# Substitutions in an antibody Fv against a glutaredoxin family protein

## The starting design

The target is a glutaredoxin family protein: MGKRVIIYSKDTCYYCTKAKKFLEELGVEYTELNVNQHPKAYKEIRSKTGTKGVPQLVIGEETVVGFNPDLIREKLEG

The starting binder is an antibody Fv: VH: DVQLQESGPSLVKPSQTLSLTCSVTGDSITSGEWSWIRKFPGNRLEYMGYVFGAENLYYNPSLKSRISITRDTSKNQYYLDLNSVTTEDTATYYCANLYDGYWGQGTLVTVSA VL: DIVLTQSPATLSVTPGNSVSLSCRASQSVLSFLHWYQQKSHESPRLLIKAASTRVSGIPSRFSGSGSGTDFTLSINSVETEDFGMYFCQQDLKQPNTFGGGTKLEIK

Backbone model:
């Protein structure tokens, strides 16, 4: 059973684009939440991670801040 | 149209700092990834690093602490400093936005005593 | 670092014929592989991004294929303006790396 994946993004975010492309090429389904259109959800993830900025990914119960392909792959597999 | 133009000295002595400017027109450097790449004699290309946004920097470990990339958004310019150069740093230096495929024309910098 | 190996180093072709250029990565780059052309005394020109997506304004005779570790740039019916250097670049894993290039020259 696949893990739930959420990516918090902005419209003009280069690393958000790379992260989405990376997930798509791995065949991973994800939900994209634009932070400007989902400010309450973004505030909640910022509180959990303690970090500003995008992308932030939720993979199951864990988070990855930024585009980190090795860590993203690890969390998807673990 | 987006244009990038390198400027700086063409001759630098060993042990000095190589300093280059990239002037960008047609797009703002406040967003996007702005890189420095160099091409050695013999056509080998080396990615040197980038500046992205206010606080995101990347430097190729092959350059260790010798490299610094900075920007001045009011001038829409970004800069390369490469410290302690040797003759092995002789190359054509390019500024580039690789994601969009924009490159400067390149500037040859020769390191010679 | 991910090493990109291009072959052949030099490719001689008569205009009108078709060619294929190879780029192999030392580990998978998925589709984060891009192709450039560089003519003498010019800056590099992006042809293909993400393995197979032709950049706007690039002639349809250029195409890219492959994923993972093996990639091909194809030029159908080579024209005289196509002669020059071609190199691949990956941006999946830092540092970005470039292949050593293939020189396309007139036969």
């Amino acid at each position: 059973m696949g893990k739930r994946v959420i990516i918090y993004s902005k419209d003009t975010c280069y690393y958000c684009t790379k992260a989405k492309k990376f997930l798509e090429e791995l065949g991973v389904e994800y939900t994209e939440l634009n932070v400007n259109q989902h400010p309450k959800a973004y505030k909640e993830i910022r509180s959990k991670t303690g970090t500003k900025g995008v992308p932030q990914l939720v993979i199951g119960e864990e988070t990855v801040v930024g585009f980190n392909p090795d860590l993203i792959r690890e969390k998807l597999e673990g | 149209d987006v244009q990038l133009q390198e400027s700086g000295p063409s001759l630098v002595k060993p042990s000095q700092t190589l300093s280059l400017t990239c002037s960008v027109t047609g797009d703002s450097i406040t967003s996007g990834e702005w890189s420095w790449i160099r091409k050695f004699p013999g056509n080998r290309l080396e990615y040197m690093g980038y500046v992205f946004g206010a606080e995101n920097l990347y430097y190729n470990p092959s350059l260790k602490s010798r490299i610094s990339i900075t920007r001045d958004t009011s001038k829409n310019q970004y800069y390369l400093d490469l410290n302690s150069v040797t003759t092995e740093d002789t190359a054509t230096y390019y500024c580039a936005n690789l994601y969009d495929g924009y490159w400067g024309q390149g500037t040859l910098v020769t390191v010679s005593a | 670092d991910i090493v990109l190996t291009q072959s052949p180093a030099t490719l001689s072709v008569t205009p009108g014929n078709s060619v294929s250029l190879s780029c192999r990565a030392s580990q998978s780059v998925l589709s984060f592989l891009h192709w450039y052309q560089q003519k003498s005394h010019e800056s590099p020109r992006l042809l293909i991004k993400a393995a197979s997506t032709r950049v706007s304004g690039i002639p349809s005779r250029f195409s890219g294929s492959g994923s993972g570790t093996d990639f091909t740039l194809s030029i159908n019916s080579v024209e005289t303006e196509d002669f020059g250097m071609y190199f691949c670049q990956q941006d999946l894993k830092q540092p970005n790396t470039f292949g050593g290039g293939t020189k396309l020259e007139i036969k």

All structures and binding changes here are computed predictions, not observations. HC and LC mark the binder's heavy and light chains, each numbered sequentially rather than by an antibody scheme.

The HC sits over two helical target tyrosines. HC E33, F52 and Y99 pack against target Y14, while HC Y50 and F52 lie against target Y15, which hydrogen-bonds to HC E33 and Y50. LC L30, S31, F32, D91 and L92 cover the adjoining helical stretch of target K18, K21, F22, E25 and L26.

Each variant is compared with the parent sequence, the best design up to that point.

## LC F32S

LC F32, in CDR-L1, rests against target K18, K21 and F22. Following F32S, the predicted complex is less stable. The variant has no reliable placement on the target. Serine probably cannot replace a ring that covers both a phenylalanine and the hydrocarbon stems of two lysines. The parent stays.

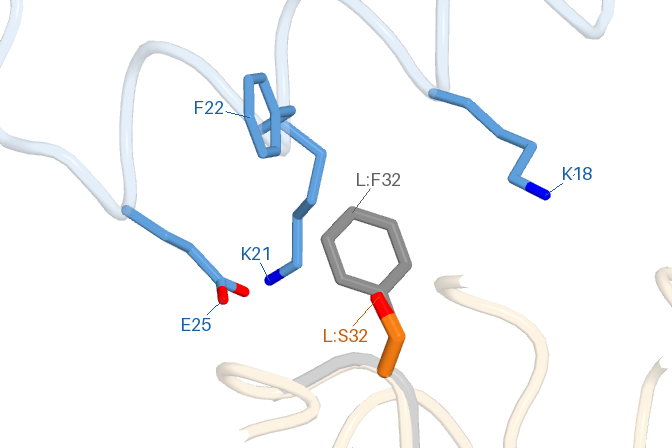
LC F32S, laid onto the parent's pose by target K18, K21, F22 and E25, with the old side chain gray, the new one orange and target residues blue. Dashes in these pictures mark polar contacts in a single prediction; the text follows the consensus of the predictions, so the two can differ.

## LC S52T

LC S52, in CDR-L2, makes no consistent target contact. With S52T, predicted binding stays put. Threonine also stays clear of the target, so its extra methyl presumably has nothing to act on. The substitution is not kept.

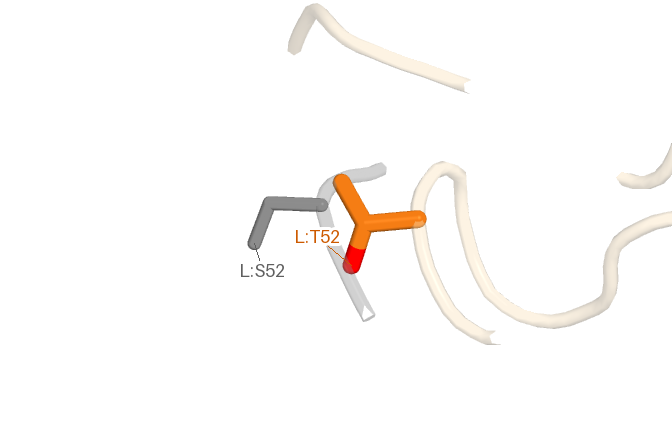
LC S52T, with no target residue near enough to draw.

## HC Y99F and LC S31R

HC Y99, in CDR-H3, packs against target Y14, and LC S31, in CDR-L1, makes side-chain and backbone hydrogen bonds with target E25. Assuming the binder acquires both substitutions, the complex is expected to be less stable. No dependable pose emerges. Arginine complements glutamate in charge but may be too long here, though the lost HC hydroxyl could also matter. Both are dropped.

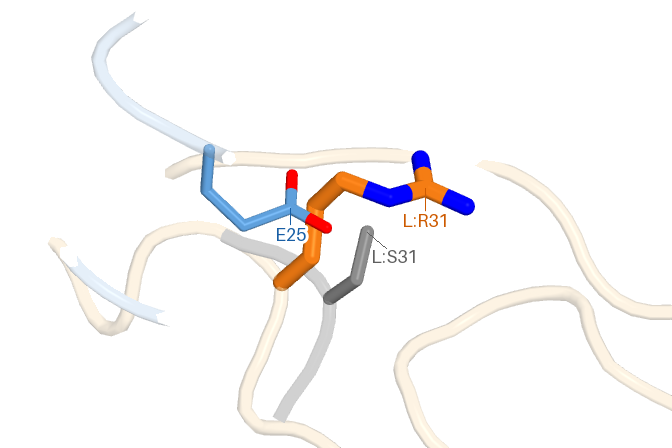
LC S31R beside target E25.

## HC E33P and HC Y99R

HC E33, in CDR-H1, touches target Y14 and hydrogen-bonds to target Y15, while HC Y99 also meets Y14. This variant is predicted to bind far more strongly than the parent sequence.

Both new residues pack against target Y14, and the hydrogen bond from HC 33 is gone. Proline offers a compact nonpolar surface and may spare the cost of burying a carboxylate, while arginine's flat guanidinium can lie against an aromatic ring. Their shares cannot be separated, and both carry forward.

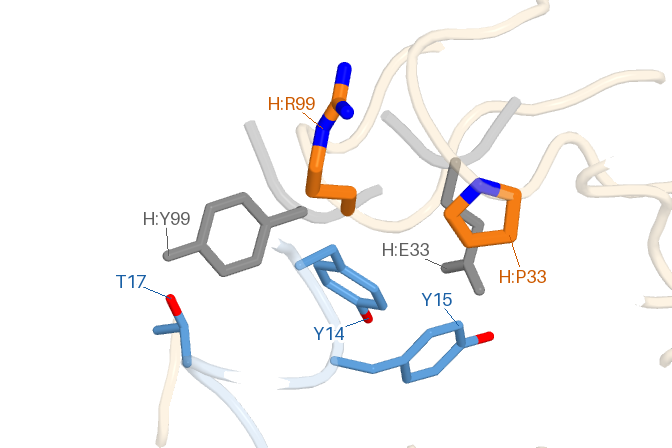
HC E33P and Y99R with target Y14, Y15 and T17.

## LC F32L and LC L92R

LC F32 covers target K18, K21 and F22, and LC L92, in CDR-L3, now touches target F22 and P69. Following these substitutions, the modelled complex is much less stable. Its geometry is too uncertain to assign contacts. Losing the ring, bringing a charge to a nonpolar patch, or both could be responsible. Neither is kept.

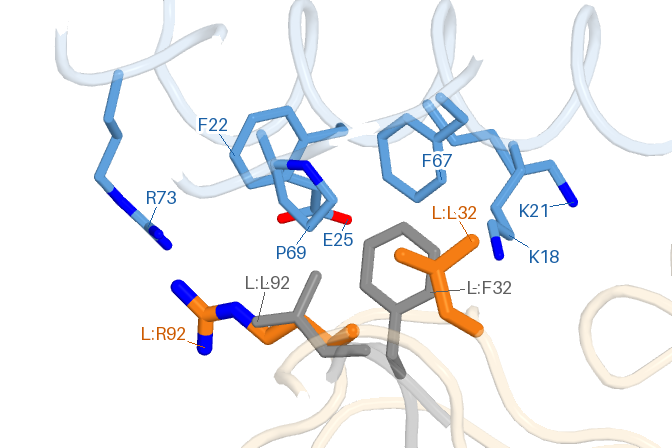
LC F32L and L92R with target K18, K21, F22, E25, F67, P69 and R73.

## LC S31Y and LC F32W

In the parent, LC S31 hydrogen-bonds to target K21 and E25, next to LC F32 on target K18, K21 and F22. With this pair, predicted binding goes down sharply. The variant finds no convincing pose. Two enlarged neighbours may crowd the helix, although either alone might be the problem. The parent is unchanged.

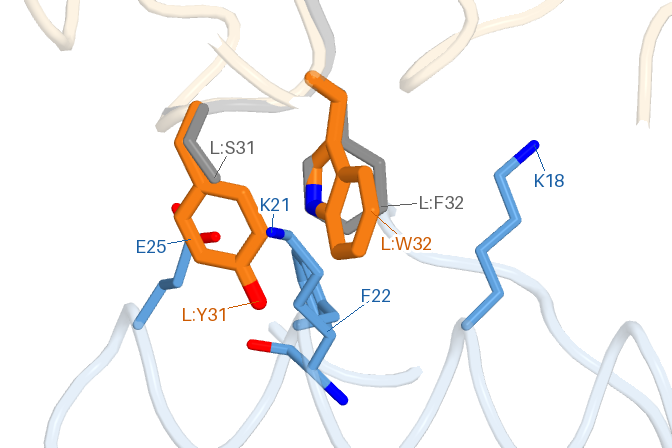
LC S31Y and F32W, laid onto the parent's pose by target K18, K21, F22 and E25.

## HC F52S and LC N96D

HC F52, in CDR-H2, lies against target Y15, whereas LC N96, in CDR-L3, has no persistent target contact. If the binder takes both substitutions, the complex is expected to be more stable.

Neither new residue holds a contact with the target, but LC D91 gains a hydrogen bond to target Y14. The effect may be indirect, through the way the loops settle, and the contacts do not show which substitution helps. Both join the parent sequence.

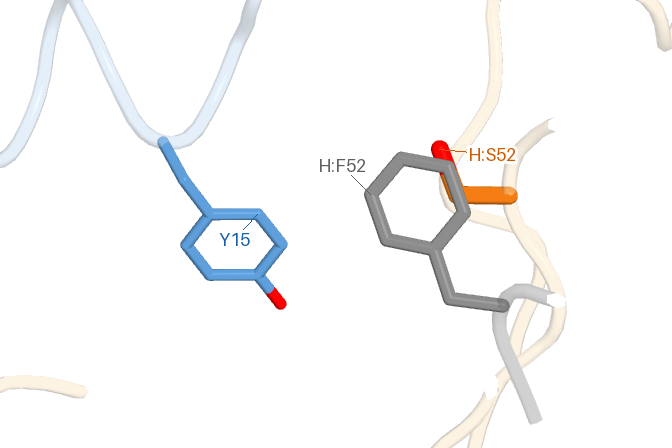
HC F52S near target Y15.

## LC L30Y and LC L92S

LC L30, in CDR-L1, touches target F22 and E25, and LC L92 also rests on F22. In the prediction, this variant binds less strongly than the parent sequence.

The binder shifts. LC Y30 reaches target F22, P69, D70 and R73, hydrogen-bonding to D70, while LC S92 only grazes target F67 and P69. LC F32 gains target F67 but leaves K21, and LC S31 loses its bond to target K21 and its backbone bond to E25. The new contacts apparently do not repay the loosened hold on the helix, and the pair is dropped.

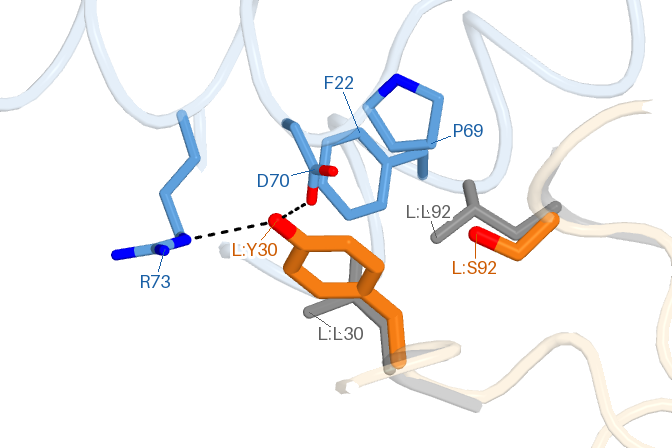
LC L30Y and L92S, with the old binder laid onto the new pose, by target F22, P69, D70 and R73.

## HC P33E and HC R99Y

HC P33 and R99 both pack against target Y14, and these substitutions restore the starting residues. Following the reversion, the computed complex is far less stable.

Both residues still touch target Y14, and HC E33 regains its hydrogen bond to target Y15 and packs against it. An extra hydrogen bond need not pay, perhaps because the carboxylate must shed water to form it. Proline and arginine stay, again tested only as a pair.

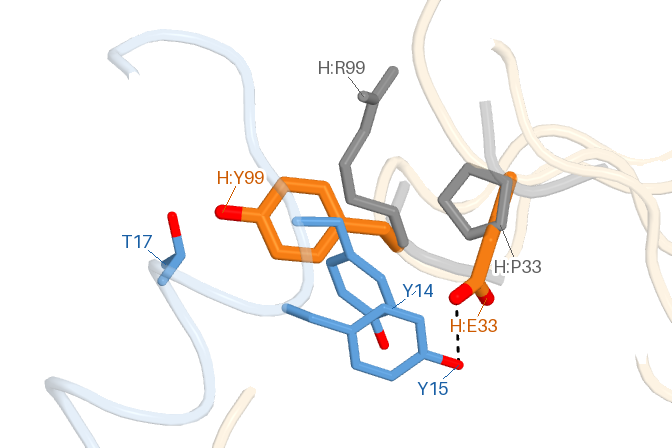
HC P33E and R99Y with target Y14, Y15 and T17.

## HC Y50M

HC Y50, in CDR-H2, packs against target Y15 and hydrogen-bonds to it. With Y50M, predicted binding goes up.

Methionine touches both target Y14 and Y15. HC N56 and LC Q94 now pack against Y15 too, with Q94 supplying a hydrogen bond, while LC D91 loses its hydrogen bond to target Y14 and salt bridge to target K18. A flexible nonpolar chain probably fits the two rings better and lets neighbours close in. Y50M carries forward.

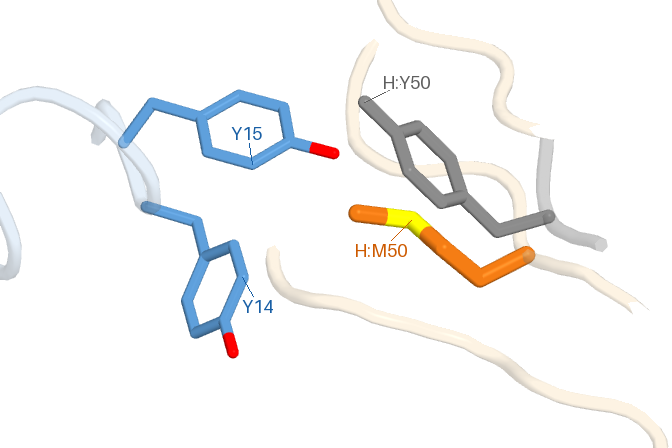
HC Y50M with target Y14 and Y15.

## HC P33V and LC S31N

HC P33 sits against target Y14, and LC S31 makes its two hydrogen bonds with target E25. Assuming both substitutions, the complex is predicted to be much less stable.

Valine still meets target Y14. Asparagine touches and hydrogen-bonds to target E25, but the backbone bond disappears. HC M50 loses target Y14, and HC N56 and LC Q94 stop packing against target Y15. Similar chemistry with a different shape seems to loosen the fit, though neither substitution is isolated. Both are discarded.

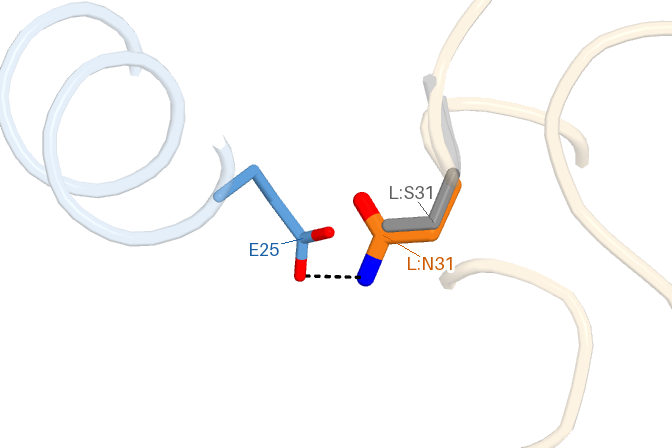
LC S31N beside target E25.

## HC Y58R and LC D91Q

HC Y58, in CDR-H2, only brushes target Y15, and LC D91, in CDR-L3, has a backbone hydrogen bond with target K18. This variant is modelled as binding far less strongly than the parent sequence.

HC R58 packs against target Y15 and LC Q91 keeps the backbone bond, but the binder moves. HC N56 loses target Y15, LC L30 loses target L26, and LC L92 loses target F67. Removing an acid near target K18 may contribute, as may accommodating the arginine. The parent stays.

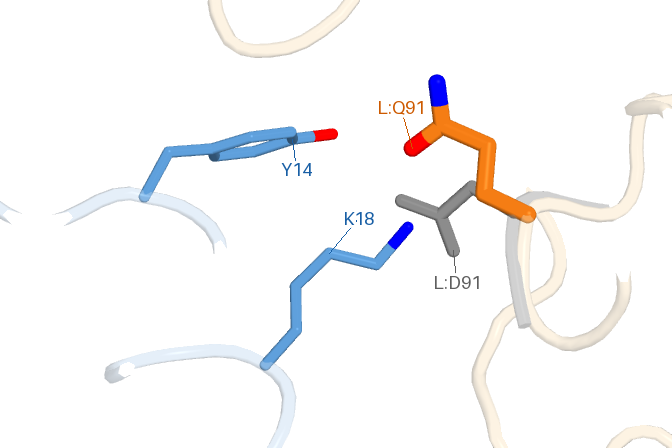
LC D91Q with target Y14 and K18.

## LC F32E

LC F32 now spans target K18, K21, F22 and E25. Following F32E, the predicted complex is less stable.

Glutamate forms a salt bridge with target K21 but sits near the like-charged E25 and no longer covers K18 or F22. LC S31 loses its backbone bond to target E25, and LC L92 leaves target F67. HC A54 gains target C13, and HC N56 bonds to the backbone of target Y14 and Y15. These gains apparently cannot replace the ring's broad packing, so phenylalanine stays.

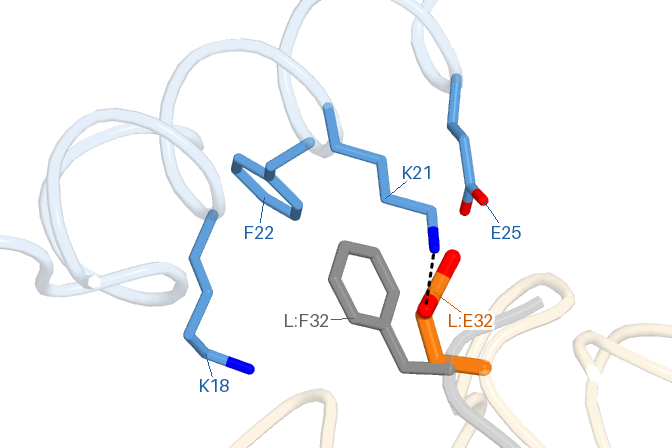
LC F32E with target K18, K21, F22 and E25.

## LC K93T and LC Q94E

In CDR-L3, LC K93 forms a salt bridge with target D70, and LC Q94 packs against and hydrogen-bonds to target Y15. With both substitutions, computed binding stays about level.

Threonine gives up the bridge and just skims target P69, glutamate keeps both interactions with target Y15, and HC S31 picks up target T12. The bridge may be worth little, or the changes may offset each other. Neither is adopted.

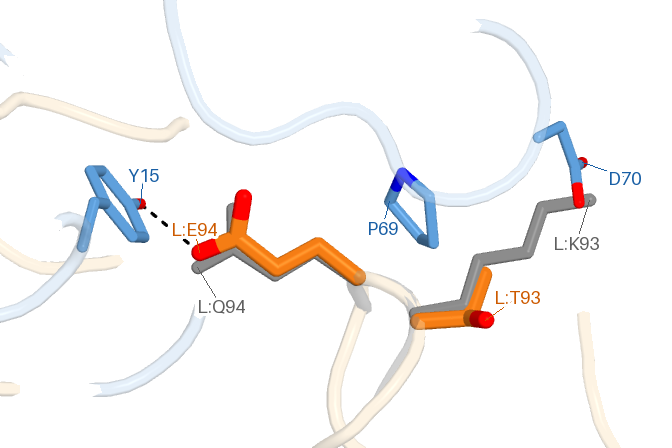
LC K93T and Q94E with target Y15, P69 and D70.

## HC M50K and LC K93R

HC M50 lies against target Y14 and Y15, and LC K93 pairs with target D70. Should the binder acquire both substitutions, the complex is expected to be far less stable.

Arginine preserves the salt bridge, while lysine trades methionine's packing for a hydrogen bond to target Y15. LC D91 regains its bond to target Y14 and bridge to K18, but HC N56, LC L30 and LC L92 lose target Y15, L26 and F67, respectively. The lost nonpolar packing at HC 50 is a plausible cause, though not tested alone. Both are dropped.

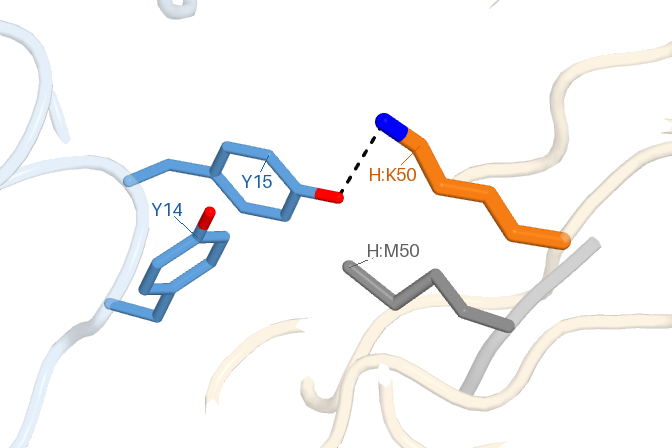
HC M50K with target Y14 and Y15.

## The final design

The best design is the Y50M variant: VH: DVQLQESGPSLVKPSQTLSLTCSVTGDSITSGPWSWIRKFPGNRLEYMGMVSGAENLYYNPSLKSRISITRDTSKNQYYLDLNSVTTEDTATYYCANLRDGYWGQGTLVTVSA VL: DIVLTQSPATLSVTPGNSVSLSCRASQSVLSFLHWYQQKSHESPRLLIKAASTRVSGIPSRFSGSGSGTDFTLSINSVETEDFGMYFCQQDLKQPDTFGGGTKLEIK

It carries HC E33P, Y50M, F52S and Y99R with LC N96D. It is predicted to bind far more strongly than the starting design, and its modelled interface is well defined.

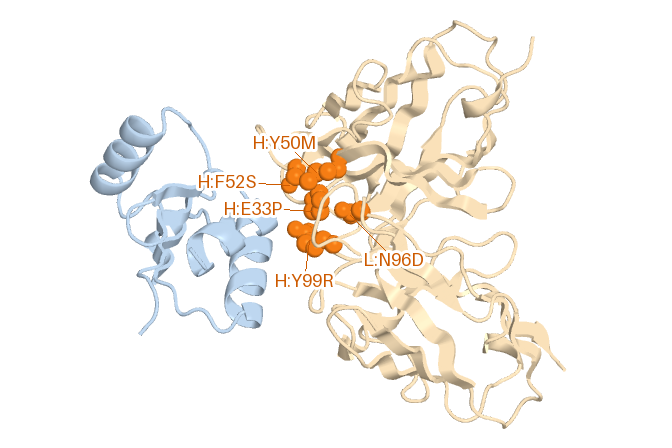
The whole final complex, with the target pale blue, the binder pale orange and side chains that differ from the start as orange spheres.

## What this target wants

Around target Y14 and Y15, the predictions favor close packing over extra hydrogen bonds. That means proline at HC 33 together with arginine at HC 99, and flexible, nonpolar methionine at HC 50, supported by HC N56 and LC Q94. HC S52 with LC D96 is also favored, though neither holds a target contact.

Along target K18 to L26, they favor the starting LC residues: phenylalanine at 32, leucines at 30 and 92 around target F22, a small serine at 31 bonding to target E25, and aspartate at 91 near target K18. Only LC 32 is tested alone, so the rest are less certain. LC 52, 93 and 94 tolerate the threonine, threonine and glutamate tried there.

The predictions argue against small or acidic residues at LC 32, extra bulk at LC 31, and trading nonpolar packing at HC 50 or LC 92 for charged or polar groups.